# A minibinder against a KH domain of yeast heterogeneous nuclear rnp K-like protein 2

A phenylalanine on one of the target's helices stood at the centre of the site, with leucines, a methionine and several lysines around it. The target was a KH domain of heterogeneous nuclear rnp K-like protein 2 from Saccharomyces cerevisiae, and the binder was a helical protein of 79 residues. Every structure and binding change described here was predicted by computation, and none was measured.

Target sequence: NTRIELKIPELYVGAIIGRGMNRIKNLKTFTKTNIVVERKDDDDKDENFRKFIITSKFPKNVKLAESML

Starting binder: SPEEAAEEAELKEPLTKDMTFEQLREKGRVAMFRLVKLAKKSPKGARVFNRVFDAGTNPKGKGELRKAIIAARKLVRQQ

The predicted pose of the binder on its target:
Amino acid sequence: NTRIELKIPELYVGAIIGRGMNRIKNLKTFTKTNIVVERKDDDDKDENFRKFIITSKFPKNVKLAESML
Amino acid sequence: SPEEAAEEAELKEPLTKDMTFEQLREKGRVAMFRLVKLAKKSPKGARVFNRVFDAGTNPKGKGELRKAIIAARKLVRQQ
């Protein structure tokens, strides 16, 4: 499996996820990837960023999903 | 590269009427991957890119997806 981690500015997270999480659900469906948005810990020093993890057994699909965030 | 040759060949394959929705989504992914850069710098590129995405994730979008992929492939050839 191919796995990438991305730090995304918190400013953009709402737009990526979309209303009711619909956009991120559609991204996962369309690209055949799993996308996890990590929760922020209370002690997280990097409060302006959220970690996104994208996985798939198809590396091209991971690259496509990354480009669409 | 062998991967690029495979993509070029896939972009020329006919979109037949008996393809499943998932087979069409696969064709869509290849076309969109080739359009990513254009979609970021061109309103036309962005519209076609999003047309494929929207149709590919609409449960009733199979027919529209086929049309969107044809439009996307046309833009890929014009690059």

At the start, the binder's second and third helices lay around that phenylalanine, target F30, and reached target L64 and M68. Each mutant was made from the baseline, the best design up to that point, and compared with it. All mutations were in the binder.

## Helices 2 and 3 around target F30

The first mutant was R29->L/F53->L. Binder R29, on helix 2, had hydrogen-bonded to the backbone of target F30 and lain against F30, T31, K32 and L64, while F53, on helix 3, had covered target N26, L27, F30 and M68. Computed binding went down. L29 reached only target F30 and M68, and L53 no longer touched M68. New hydrogen bonds to target R23, N26 and S67 apparently could not make up for the lost backbone bond and packing, though the two mutations' effects could not be separated.

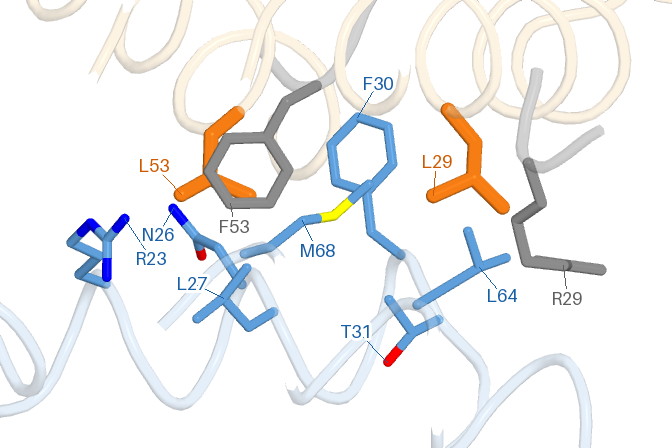
R29->L/F53->L near target N26, F30, L64 and M68, with old side chains in gray, new ones in orange and target residues in blue. The close-ups each come from a single predicted structure, whose polar contacts are dashed; the text follows the consensus of the predictions, so the two can differ.

K17->E/T57->N altered a loop lysine with no lasting target contact and a helix 3 threonine that had rested on target N26 and F30. This mutant scored below the baseline. N57 made a hydrogen bond to the backbone of target N26 but left F30, and E17 stayed out of contact. Losing threonine's packing against the ring was a plausible cause, although the charge reversal may have contributed.

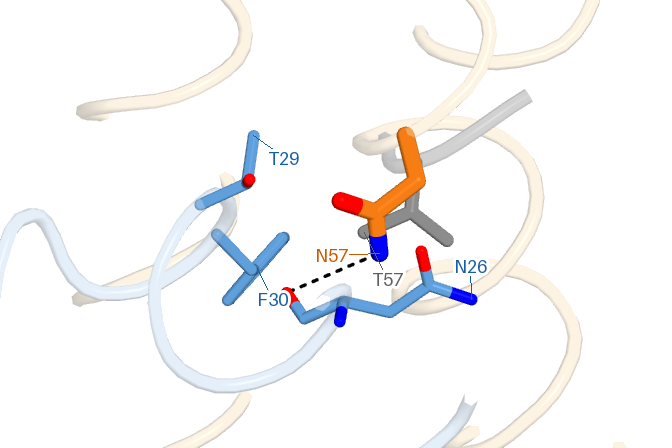
T57->N beside target N26, T29 and F30.

In R29->L/G63->K, the arginine bonded to target F30 was replaced along with a helix 4 glycine that lay outside the interface. The modelled interaction got far weaker. The binder could not be placed reliably, so no new contacts could be read. Removing the arginine's bond, disturbing a backbone shape that needed glycine, or both could have been responsible.

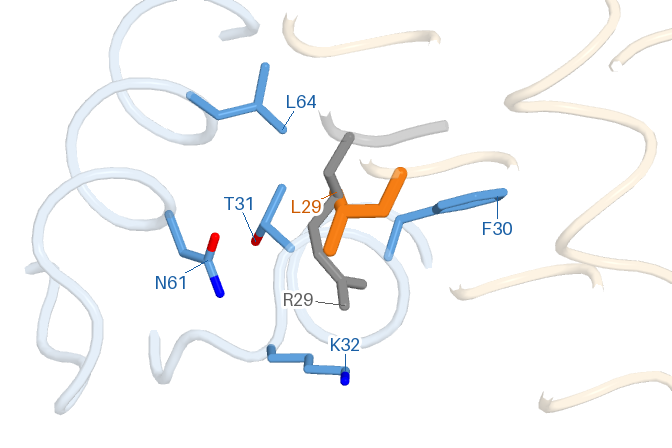
R29->L with target F30, T31, K32 and L64.

R25->E/F33->E put two acids on helix 2, where R25 had touched target F30 and F33 had leaned on target K63 and L64. Computed binding fell sharply, and no dependable arrangement of the complex emerged. Carboxylates are costly to strip of water, which may have made them poor neighbours for these nonpolar surfaces despite the nearby lysines.

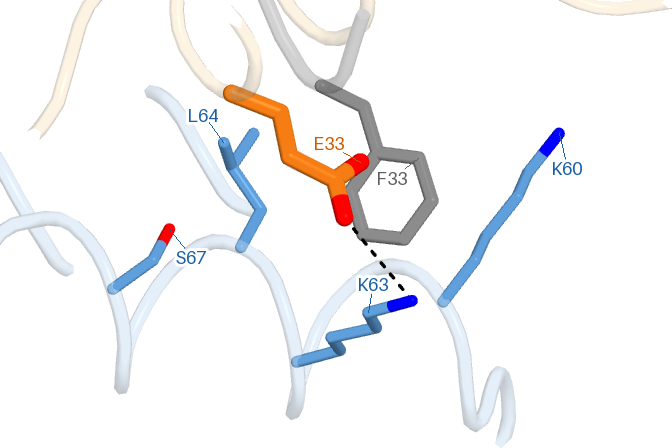
F33->E with target K60, K63, L64 and S67.

R29->W/G56->K exchanged the arginine spanning target F30 to K32 and a helix 3 glycine that had grazed F30. The mutant was predicted to bind much more weakly, and its position on the target was uncertain. Either a rigid indole or a long lysine might have crowded the area around the target's ring.

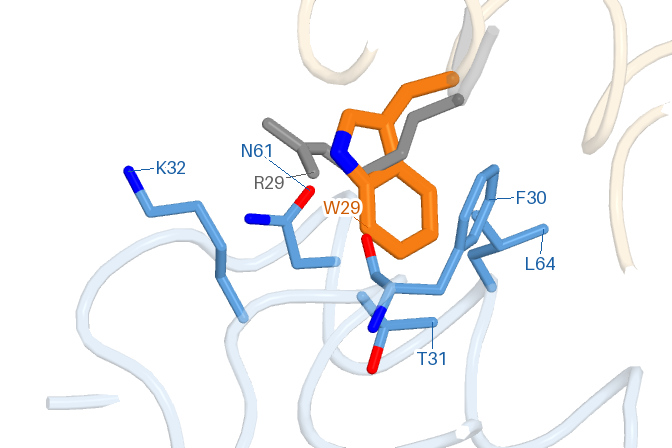
R29->W, overlaid on the earlier design's pose, with target F30, K32 and L64.

## The target helix bearing K60, L64 and M68

E7->D/F33->I shortened a helix 1 acid that had only brushed target K60, and replaced the ring lying on target K63 and L64. Computed binding went up, and both mutations entered the baseline. D7 formed a salt bridge with target K60, while I33 sat against K60 and L64. The pair seemed to suit both parts of a lysine, its charged tip and its hydrocarbon stem, but neither mutation was tested alone.

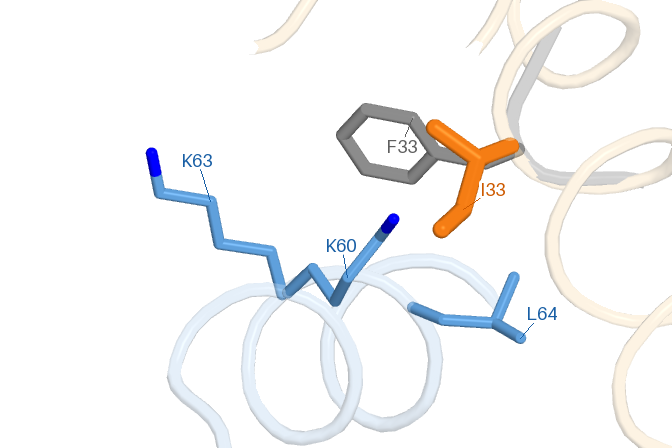
F33->I next to target K60, K63 and L64.

F49->N placed a small amide on helix 3, where phenylalanine had contacted target M68. It scored far below the new baseline. N49 found no stable partner and the binder shifted, losing the R29 bond to the target backbone and the salt bridge from binder E22 to target K32, while picking up other contacts with target N26, S67 and M68. The aromatic ring against methionine had probably helped set the orientation of the whole binder.

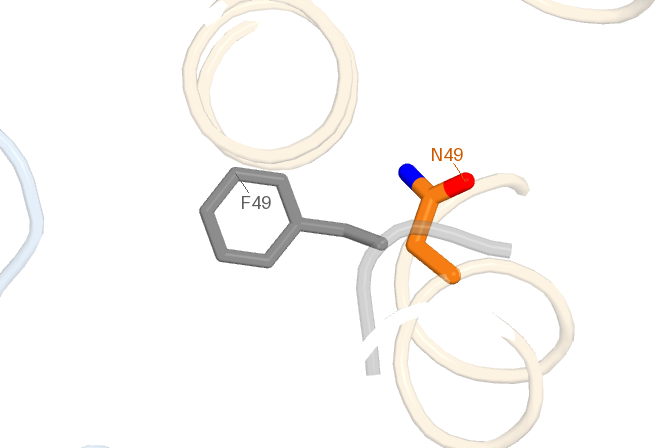
F49->N, with the old binder superimposed on the new pose.

## Target F30 and the adjoining loop

R25->W introduced an indole on helix 2 in place of an arginine that, in this baseline, only skimmed target F30. The modelled interaction got weaker. W25 hydrogen-bonded to the F30 backbone and touched target T31, K32 and N61, while binder R29 lost its hold on F30 and T31 and bonded to target N61 instead. The tryptophan appeared to have gained its contacts by displacing a better-suited neighbour.

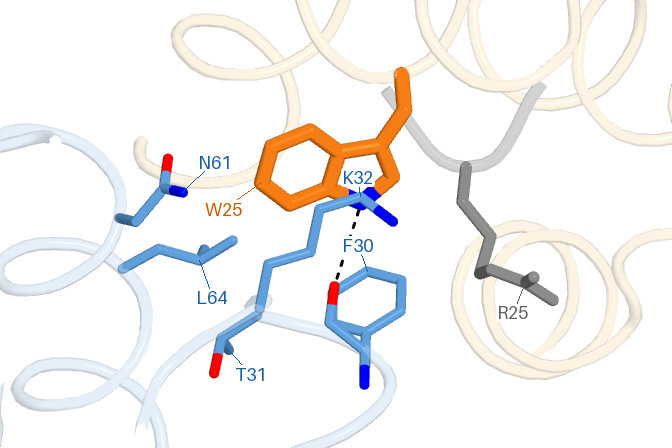
R25->W among target F30, T31, K32 and N61.

G56->R changed only the helix 3 glycine at the edge of target F30. Computed binding dropped steeply, leaving no trustworthy model of the complex. Together with the earlier lysine mutant, this suggested little room at position 56 for a long, positively charged side chain.

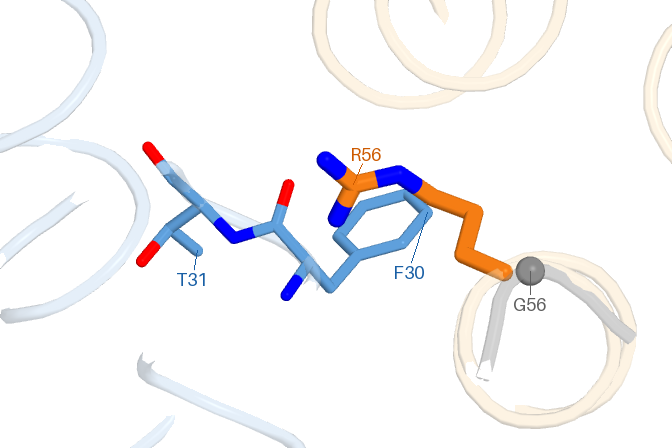
G56->R, overlaid on the earlier design's pose, beside target F30 and T31.

E3->Y/R29->S replaced a helix 1 glutamate in marginal contact with target K60 and the arginine bonded to the target F30 backbone. This mutant was predicted to bind far more weakly. Y3 made no persistent contact and S29 touched only F30. Binder E22 also lost its salt bridge, and binder T57 came away from F30. Serine was probably too short to stand in for arginine, although the tyrosine's share was unknown.

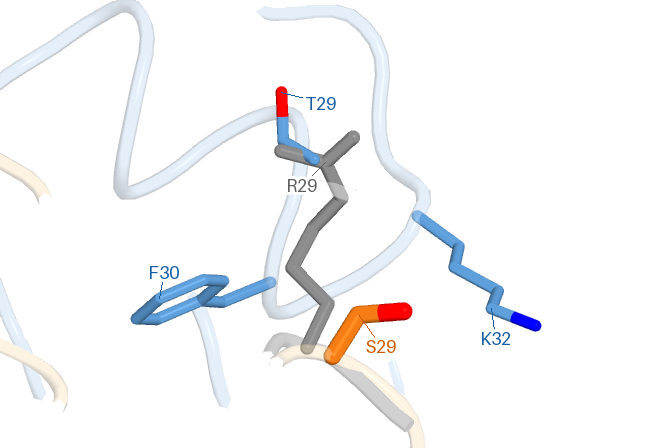
R29->S with target T29, F30 and K32, the old binder superimposed on the new pose.

R29->L was then made alone, at the arginine that had reached target F30, T31, K32 and L64. The modelled interaction became much weaker. Leucine kept only the packing against F30, and binder E26 took over from E22 as the partner of target K32. With the mutation isolated, the likely lesson was that arginine's reach and hydrogen bond outweighed any repulsion from that nearby lysine.

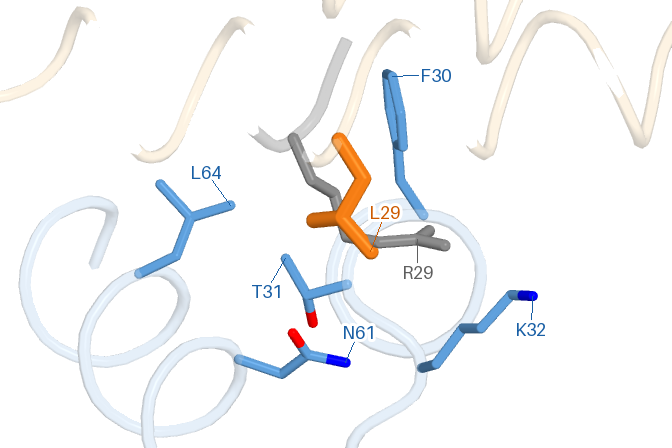
R29->L near target F30, T31, K32, N61 and L64.

A5->E/R29->L combined the same replacement of the backbone-bonding arginine with a change at a helix 1 alanine that had no regular target partner. It scored well below the baseline. E5 remained unengaged and L29 touched only target K32. A salt bridge from binder E26 to that lysine and packing of binder V36 against target L64 apparently did not offset the lost grip on F30.

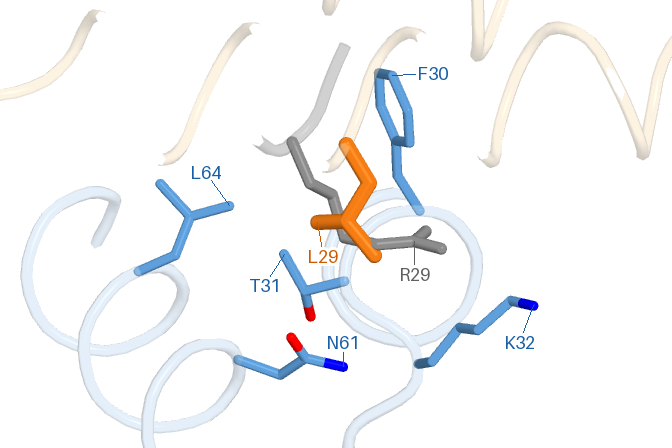
R29->L shown with target F30, K32 and L64.

R29->L/T57->N altered two residues that had both contacted target F30, one from helix 2 and one from helix 3. Computed binding went down by a wide margin. L29 lay against target F30 and K32 without the hydrogen bond, N57 touched only target N26, and binder V52 parted from F30. The loss probably reflected a looser enclosure of the ring.

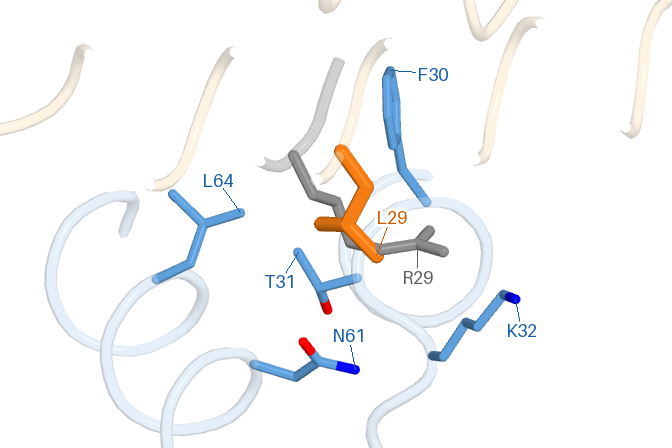
R29->L alongside target F30, T31, K32 and N61.

R29->Q substituted a neutral hydrogen-bond donor for the arginine that bonded to the target F30 backbone near the like charge of target K32. The mutant was predicted to bind much more weakly, and its placement was too uncertain to give contacts. Being a donor did not seem to be enough, perhaps because glutamine lacked arginine's length and its flat, charged end.

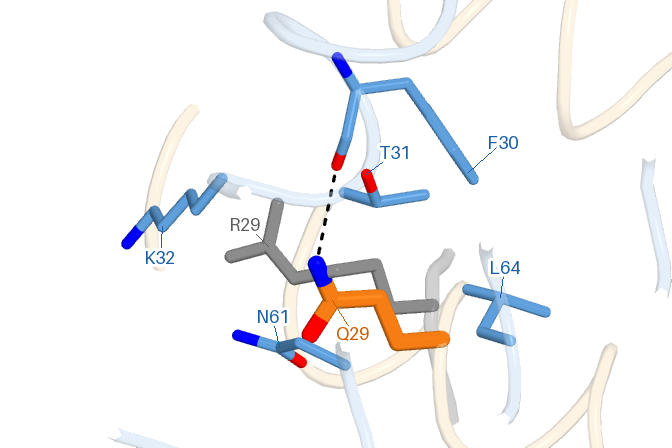
R29->Q with target F30, T31, K32 and L64.

## The flanks at target K60 and M68

E3->D shortened the helix 1 glutamate that had lightly touched target K60. Computed binding was essentially unchanged, and the baseline was kept. D3 made the same glancing contact, suggesting that the length of an acid mattered little at this peripheral position.

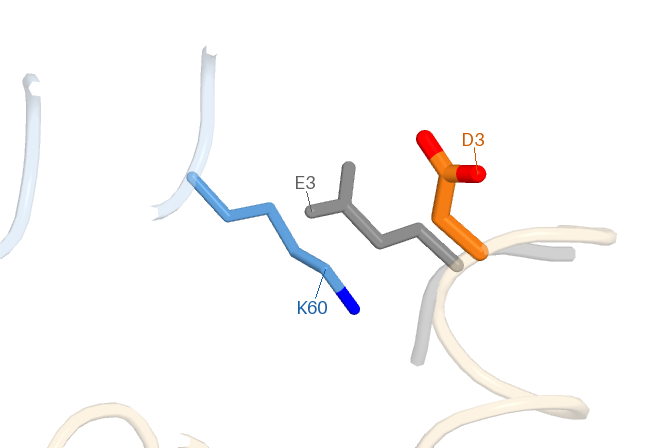
E3->D near target K60.

F49->Y added a hydroxyl to the helix 3 ring resting on target M68. The modelled interaction got stronger, and the mutation was carried forward. Y49 stayed on M68 and binder M32 gained contact with target L64, while binder I33 left L64 and binder E22 lost its salt bridge. Unlike asparagine, tyrosine preserved the aromatic packing and may have let the helices settle differently. No target hydrogen bond appeared for the hydroxyl, so the contacts did not fully explain the gain.

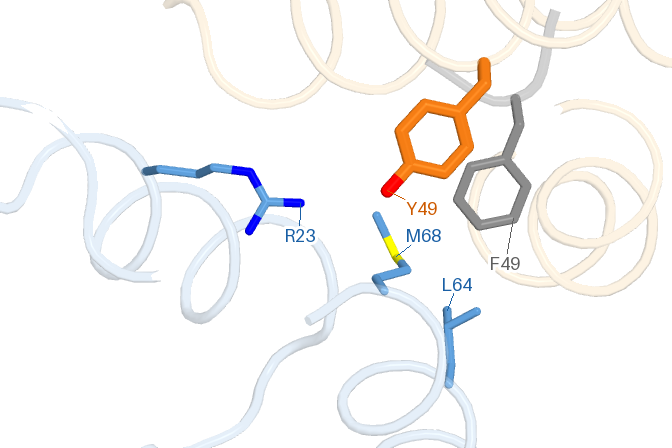
F49->Y with target R23, L64 and M68.

## The interface as a whole

The best design was E7->D/F33->I/F49->Y, which was predicted to bind far more tightly than the start, with a confidently modelled interface.

Final binder: SPEEAADEAELKEPLTKDMTFEQLREKGRVAMIRLVKLAKKSPKGARVYNRVFDAGTNPKGKGELRKAIIAARKLVRQQ

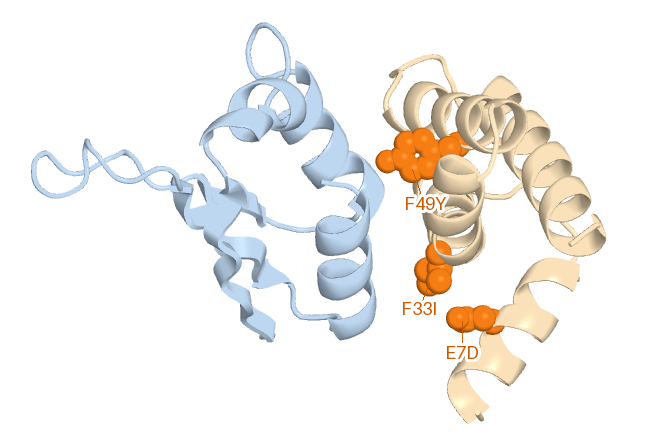
The whole final complex, with the target in pale blue, the binder in pale orange and the side chains from E7->D/F33->I/F49->Y as orange spheres.

The predictions favored a binder that enclosed target F30 and also bonded to its backbone. Arginine at binder position 29 did both jobs, and every mutant that replaced it scored below its baseline. Binder M32, V52, F53 and T57 supplied the remaining packing around the ring, though none was varied alone. Target M68 was best met by an aromatic residue at binder position 49, with tyrosine ahead of phenylalanine. Near target K60, the favored combination was aspartate at binder position 7 with isoleucine at 33, whereas the salt bridge from binder E22 to target K32 appeared dispensable.

The predictions argued against a long basic side chain in place of binder G56, a small amide at 49, and a tryptophan at 25 that competed with R29. Less directly, the double mutants disfavored paired acids at 25 and 33, and asparagine at 57. New polar contacts elsewhere never made up for a loosened hold on target F30.